# Substitutions in a minibinder against an RNA-binding S4 domain-containing protein

The binder covered a basic patch on the target, an RNA-binding S4 domain-containing protein, where a helix bearing a tryptophan lay near loops rich in arginine and lysine. Every structure and outcome described here was a computational prediction rather than an assay result.

Target sequence: MSTRIDAWVWSVRLFKTRSAAAEACRAGHVKLNDATVKPAQAVSVGDTVRAWVNHREYVYEVTALVSKRVGAPVARQCYIDHSPPPPSKELLSSIPQRDRGAGRPTKKERRETDRLRGRA

Starting binder, 73 residues: SLYEAMMRFFGENYSENSPEYMSIRRFIEAHGREFSSLEEIRAKVDGIEDEALKEAFSDFFDNFRDAYLEANQ

Predicted complex (target, then binder):
Amino acid sequence: MSTRIDAWVWSVRLFKTRSAAAEACRAGHVKLNDATVKPAQAVSVGDTVRAWVNHREYVYEVTALVSKRVGAPVARQCYIDHSPPPPSKELLSSIPQRDRGAGRPTKKERRETDRLRGRA
Amino acid sequence: SLYEAMMRFFGENYSENSPEYMSIRRFIEAHGREFSSLEEIRAKVDGIEDEALKEAFSDFFDNFRDAYLEANQ
Repeated sequence: MSTRIDAWVWSVRLFKTRSAAAEACRAGHVKLNDATVKPAQAVSVGDTVRAWVNHREYVYEVTALVSKRVGAPVARQCYIDHSPPPPSKELLSSIPQRDRGAGRPTKKERRETDRLRGRA
Repeated sequence: SLYEAMMRFFGENYSENSPEYMSIRRFIEAHGREFSSLEEIRAKVDGIEDEALKEAFSDFFDNFRDAYLEANQ
């Protein structure tokens, strides 16, 4: 008896639906030991599963086979997480969209408006 | 019936060792016989006020709906 890769990745919560897991396998977004997979391909304990989900790489070493969807604490018991960290906020913030307090309204500006109108 | 289909789908695809999934099983047991359509189930799930529970139940329903429709196609 074997566990399908599409079932396994769904069961440990890498994908929201079983259909999305199968599509990711067919699209080459899931790798098993560095090889692309068919959705029905068997996974074994000790295999390395790589998946690209939402612009992030996940790398899981299989420690237990499951074919039913489990909650997050139980899912974490089924693999060792070798995933690289997500992109840092500093890297994302290096885009020159940050301004240094230039010209935007502040609390001071509202208070000056209220003072001019004689607000009680 | 939709009740029997939901109970079978849950038993075949979801682990009872997870608290949120035990809550889903209890939901099916309490309300599952009330539904005559997938739309009625969706409406009940959408009415859940606890966002974490709503997310878990939506996860279950999306997967159940896909399997149920495939079985009838």

Each round made substitutions in the reference, meaning the best binder so far, and compared the variant with it.

## Round 1: Y14W/S15G/Y21W/N63V

In the binder's first loop, Y14 packed against target W10 and R69, while S15 paired backbones with R69 and touched V70. In helix 2, Y21 hydrogen-bonded to target R13 and rested on R69 and V70. In helix 4, N63 touched target W10 and T17 and hydrogen-bonded to W10 and the backbone of K16 and R18.

The variant scored below the reference. Its placement was uncertain, and with four contact residues altered, none could be blamed individually.

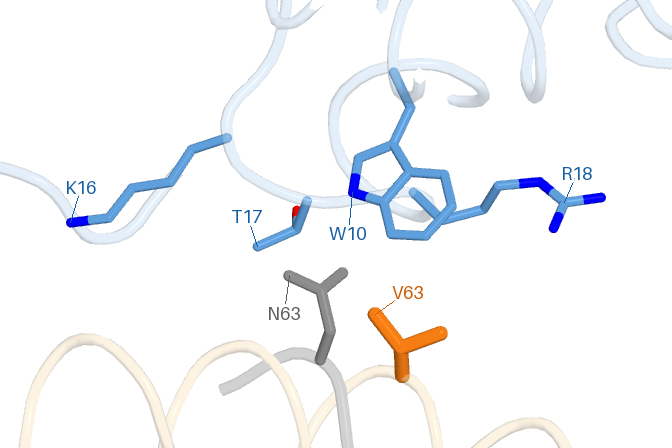
N63V near target W10, K16, T17 and R18, with the old side chain gray, the new one orange and target residues blue. These views use one predicted model apiece and draw its polar contacts as dashes; the text goes by what most predictions agree on, which may be fewer bonds.

## Round 2: N13Q/E20R/Y21Q/D59R

Binder N13, in helix 1, lay against target W10 and paired backbones with R69. E20 in helix 2 grazed target R13, G71 and A72, Y21 bridged target R13, R69 and V70, and D59 in helix 4 formed a salt bridge with target R69.

The set was predicted to be strongly deleterious, and no reliable binding mode emerged. Swapping two acids for arginines plausibly brought repulsion from the basic surface.

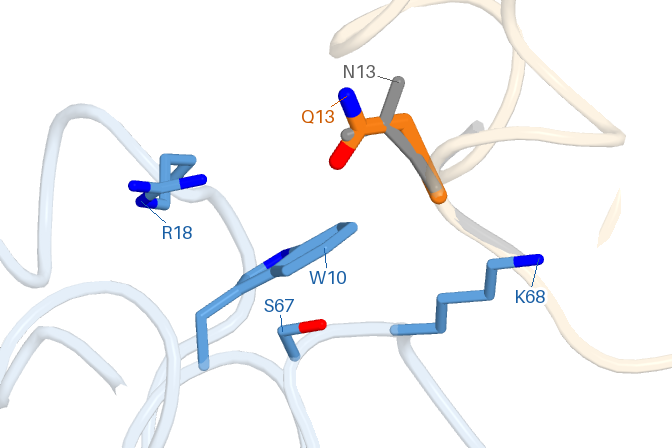
N13Q overlaid on the reference pose, with target W10, R18, S67 and K68.

## Round 3: Y14G/Y21I

Both binder tyrosines lay against target R69, with Y14 also reaching W10 and Y21 reaching R13 and V70.

Replacing them was expected to reduce affinity sharply. The complex could not be modelled with confidence, perhaps because it had lost two rings able to shelter the long arginine side chain.

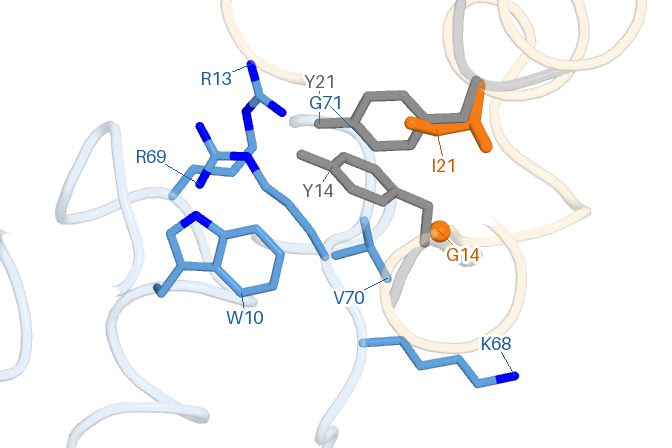
Y21I and Y14G overlaid on the reference pose, with target W10, R13 and K68 to G71.

## Round 4: E12K/D59E

Binder E12, in helix 1, only brushed target K68, whereas D59 was paired with target R69.

The pair was predicted to be neutral, and the reference stayed. K12 remained peripheral, which probably explained the tolerated charge reversal. E59 kept the salt bridge and reached target K16, but hydrogen bonds from binder S18 to target G71 and from binder N63 to target W10 disappeared.

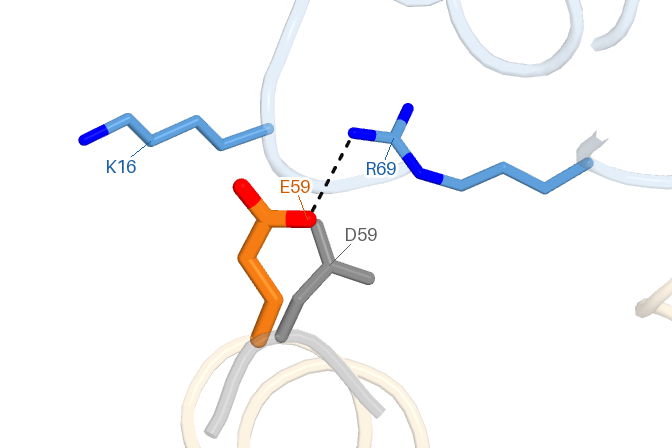
D59E with target K16 and R69.

## Round 5: E20Q/Y21W/D62E/N63H

Binder E20 and D62 made only glancing contacts, the latter from helix 4 to target K16 and T17. Y21 and N63 were more engaged, hydrogen-bonding to target R13 and W10, respectively.

This variant scored far below the reference and had no dependable pose. Larger side chains at 21 and 63 may have crowded the interface, and E20Q removed a charge complementary to the target.

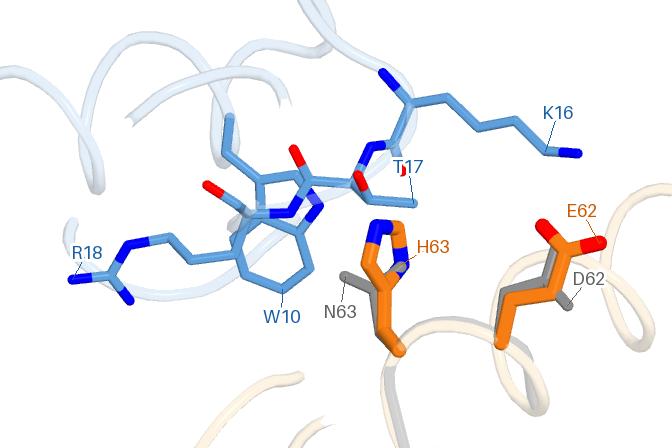
N63H and D62E overlaid on the reference pose, with target W10, K16, T17 and R18.

## Round 6: N13S/D59P

Binder N13 and D59 both held target R69, one through the backbone and the other by charge; N13 also touched W10.

A large drop in affinity was predicted, with the binder's position unresolved. Serine offered W10 less surface, and proline, lacking a backbone NH, could have distorted helix 4.

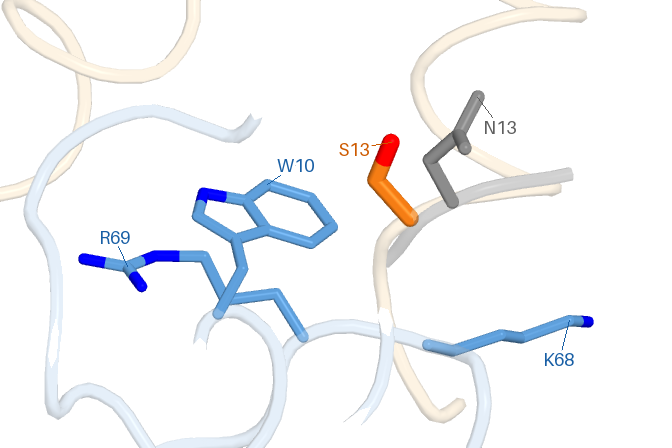
N13S overlaid on the reference pose, with target W10, K68 and R69.

## Round 7: F9L/N17D/S18A/N63M

Binder F9 in helix 1 and N17 in the loop had no persistent target contact. Neighbouring S18 hydrogen-bonded to the backbone of target G71, and N63 made polar contacts with target W10, K16 and R18.

The combination was predicted to be beneficial and became the reference. The pose shifted: D17 took over the bond to G71 and packed on target V70 and V74, A18 touched V70, and M63 lay against W10. L9 stayed off the interface. Binder P19 met target R13 and E20 gained a salt bridge to target R69, while Y21 lost its contacts. An added acid and more nonpolar packing plausibly suited this surface, though no substitution was tested alone.

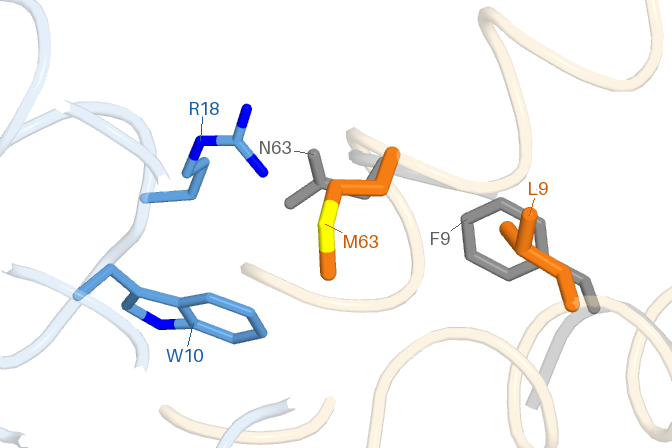
N63M and F9L with target W10 and R18, the old binder overlaid on the new pose.

## Round 8: E12D/A18V

Binder E12 skimmed target K68, and A18 sat against target V70.

The variant scored below the reference. D12 remained marginal, and V18 touched target R69 as well as V70, but binder P19 lost its contact with target R13. Branched valine may have been too bulky for this part of the loop.

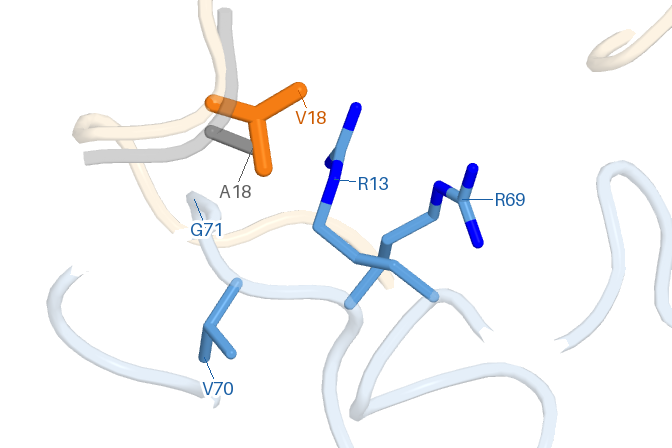
A18V with target R13, R69, V70 and G71.

## Round 9: E12A/N13Y

Binder E12 was at the rim near target K68, while N13 fitted against target W10 and the R69 backbone.

These substitutions were predicted to be highly deleterious, leaving no trustworthy pose. Since position 12 had accepted lysine, the likelier cause was a large ring in the space asparagine had occupied.

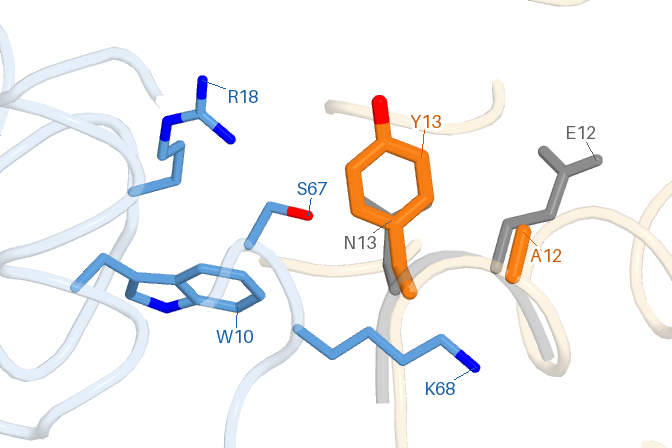
N13Y and E12A overlaid on the reference pose, with target W10, R18, S67 and K68.

## Round 10: S15D/E20I

Binder S15 ran alongside target R69 and V70, and E20 formed salt bridges with target R13 and R69.

Affinity was expected to fall steeply, and the docking was uncertain. Isoleucine could not pair with either arginine, and an aspartate close to the target backbone evidently did not compensate.

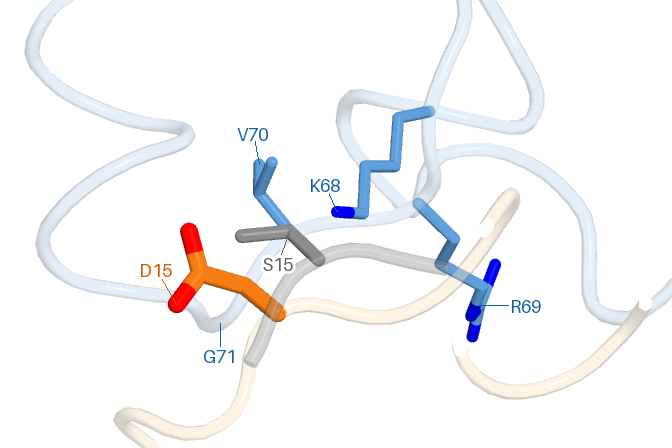
S15D with target K68, R69, V70 and G71.

## Round 11: L9F/A18D/P19E/E55D

Binder L9 had no lasting target contact. A18 and P19 in the loop touched target V70 and R13, respectively, and E55 in helix 4 formed a salt bridge with target K16.

The set was predicted to be deleterious. F9 remained off the interface and D55 kept the bridge, but D18 touched target G71 instead of V70, and E19 found no steady partner. Binder Y21 re-engaged target R13 and R69, while E20 lost its bridge to R69. The added acids apparently cost nonpolar packing without forming salt bridges of their own.

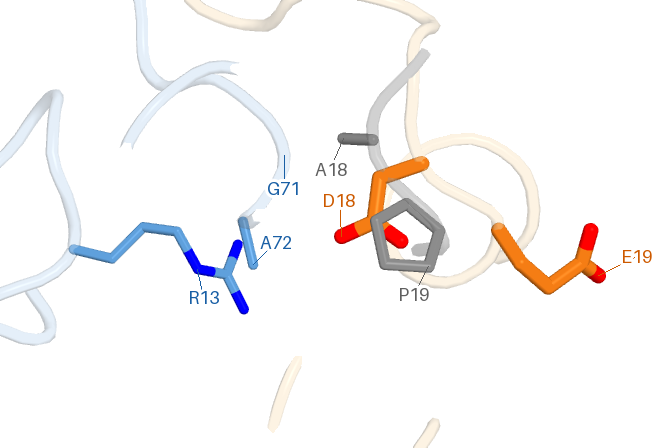
A18D and P19E with target R13, G71 and A72, the old binder overlaid on the new pose.

## Round 12: L2M/G11A

Both positions were in binder helix 1. L2 made no stable target contact, and G11 hydrogen-bonded through its backbone to target K68.

The variant scored above the reference and replaced it. M2 stayed clear of the target and A11 kept the backbone bond. Elsewhere, binder A18 reached target R69, and D59 gained a hydrogen bond to target W10 and packing on R18. The substituted residues' own contacts did not explain the gain, although alanine may have steadied the helix.

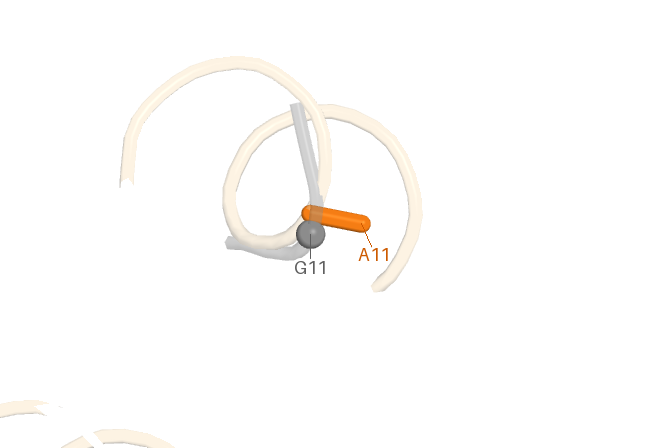
G11A, with no target residue close enough to be drawn.

## Round 13: D46E/D59Y

Binder D46, in helix 3, had no regular target partner. D59 by this point hydrogen-bonded to target W10 and the R18 backbone, and touched T17 and R18.

The pair was expected to enhance affinity and was carried forward as the reference. E46 made no steady contact, whereas Y59 packed on target K16 and T17. Binder D62 gained a hydrogen bond to target S19, and A18 lost its contact with target R69. The ring's broad contact with the lysine and threonine was the likelier contributor, though D59Y was not isolated.

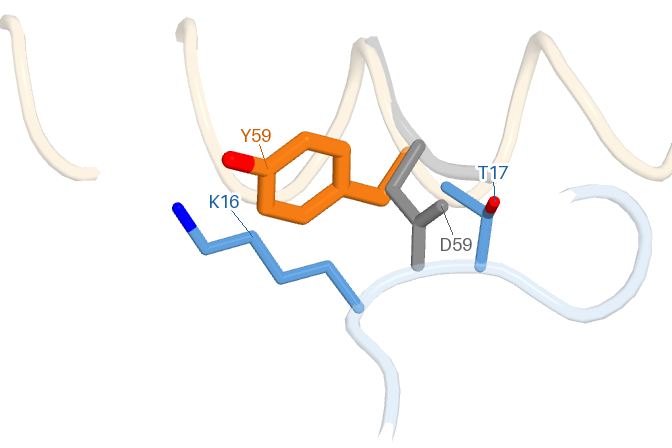
D59Y with target K16 and T17, the old binder overlaid on the new pose.

## Round 14: E12Q/N13V/Y14W/D17N

Binder E12 grazed target K68, and N13 and Y14 both engaged target W10 and R69. D17 bonded to the target's G71 backbone and touched V70 and V74.

The variant scored far below the reference, with no credible pose. Reshaping both residues against W10 while removing two acids may have spoiled fit and charge together.

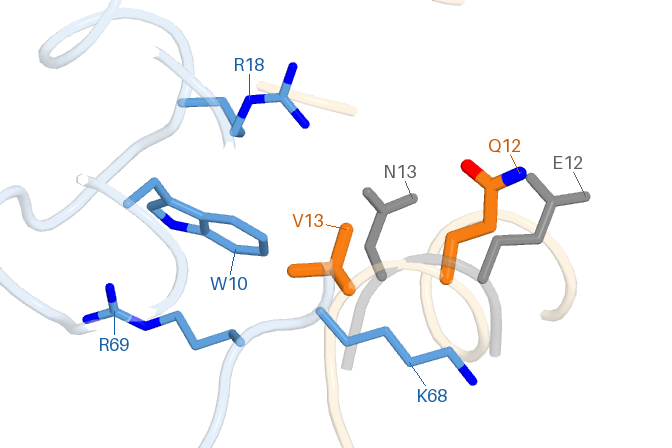
N13V and E12Q overlaid on the reference pose, with target W10, R18, K68 and R69.

## Round 15: E12Q/Y14D/D17T/A18K

Binder E12 sat near target K68, Y14 covered target W10 and R69, and D17 and A18 shared target V70.

A severe loss of affinity was predicted, and the interface was poorly defined. Possible causes included the missing aromatic ring and a lysine brought close to a basic surface.

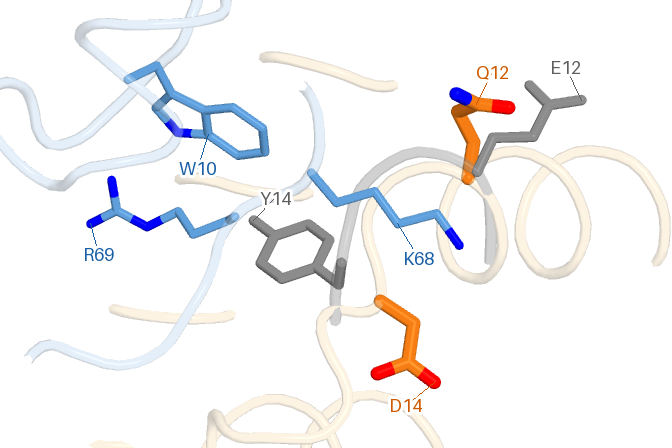
E12Q and Y14D overlaid on the reference pose, with target W10, K68 and R69.

## Round 16: D17N/E20D/Y59D/L69E

Binder D17 held the target's V70 to V74 stretch, E20 bridged target R13 and R69, and Y59 lay on target K16 and T17. Binder L69, in helix 4, had no steady target contact.

The set was predicted to be strongly deleterious and gave no convincing pose. It undid two earlier substitutions and shortened the acid at 20, which may then have fallen short of the arginines.

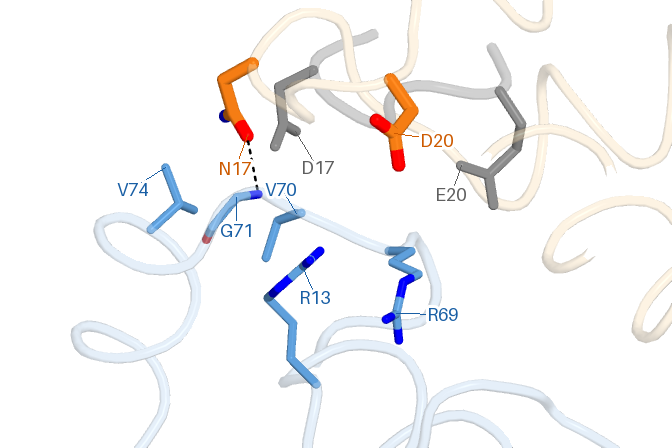
D17N and E20D with target R13, R69, V70, G71 and V74.

## Final design

The best design came from round 13 and carried L2M/F9L/G11A/N17D/S18A/D46E/D59Y/N63M. It scored far above the starting binder, with a confidently predicted interface.

Final sequence: SMYEAMMRLFAENYSEDAPEYMSIRRFIEAHGREFSSLEEIRAKVEGIEDEALKEAFSYFFDMFRDAYLEANQ

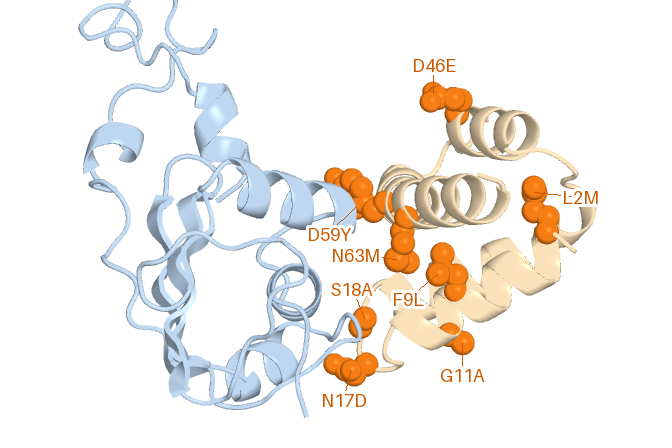
The final complex, with the target pale blue, the binder pale orange and side chains differing from the start as orange spheres.

## What the predictions favored

Since substitutions always came in groups, these preferences were inferences. The predictions favored a binder segment running along target K68 to G71, with backbone bonds from A11, N13 and S15, and the N13 and Y14 side chains against target W10. Every variant altering 13, 14 or 15 scored lower.

They also favored well-placed acids: binder D17 at the target's G71 backbone, and E20 reaching target R13 and R69. Between these, compact nonpolar A18 and P19 suited target V70 and R13. In binder helix 4, the preferred arrangement had aromatic Y59 on target K16 and T17, polar D62 bonding to target S19, and flexible, nonpolar M63 on target W10.

Changes to avoid, on these predictions, were bulk or charge at binder 18, loss or shortening of the acid at 20, proline within helix 4, and positive charge facing the target's arginines. Extra negative charge alone did not appear sufficient where it displaced packing.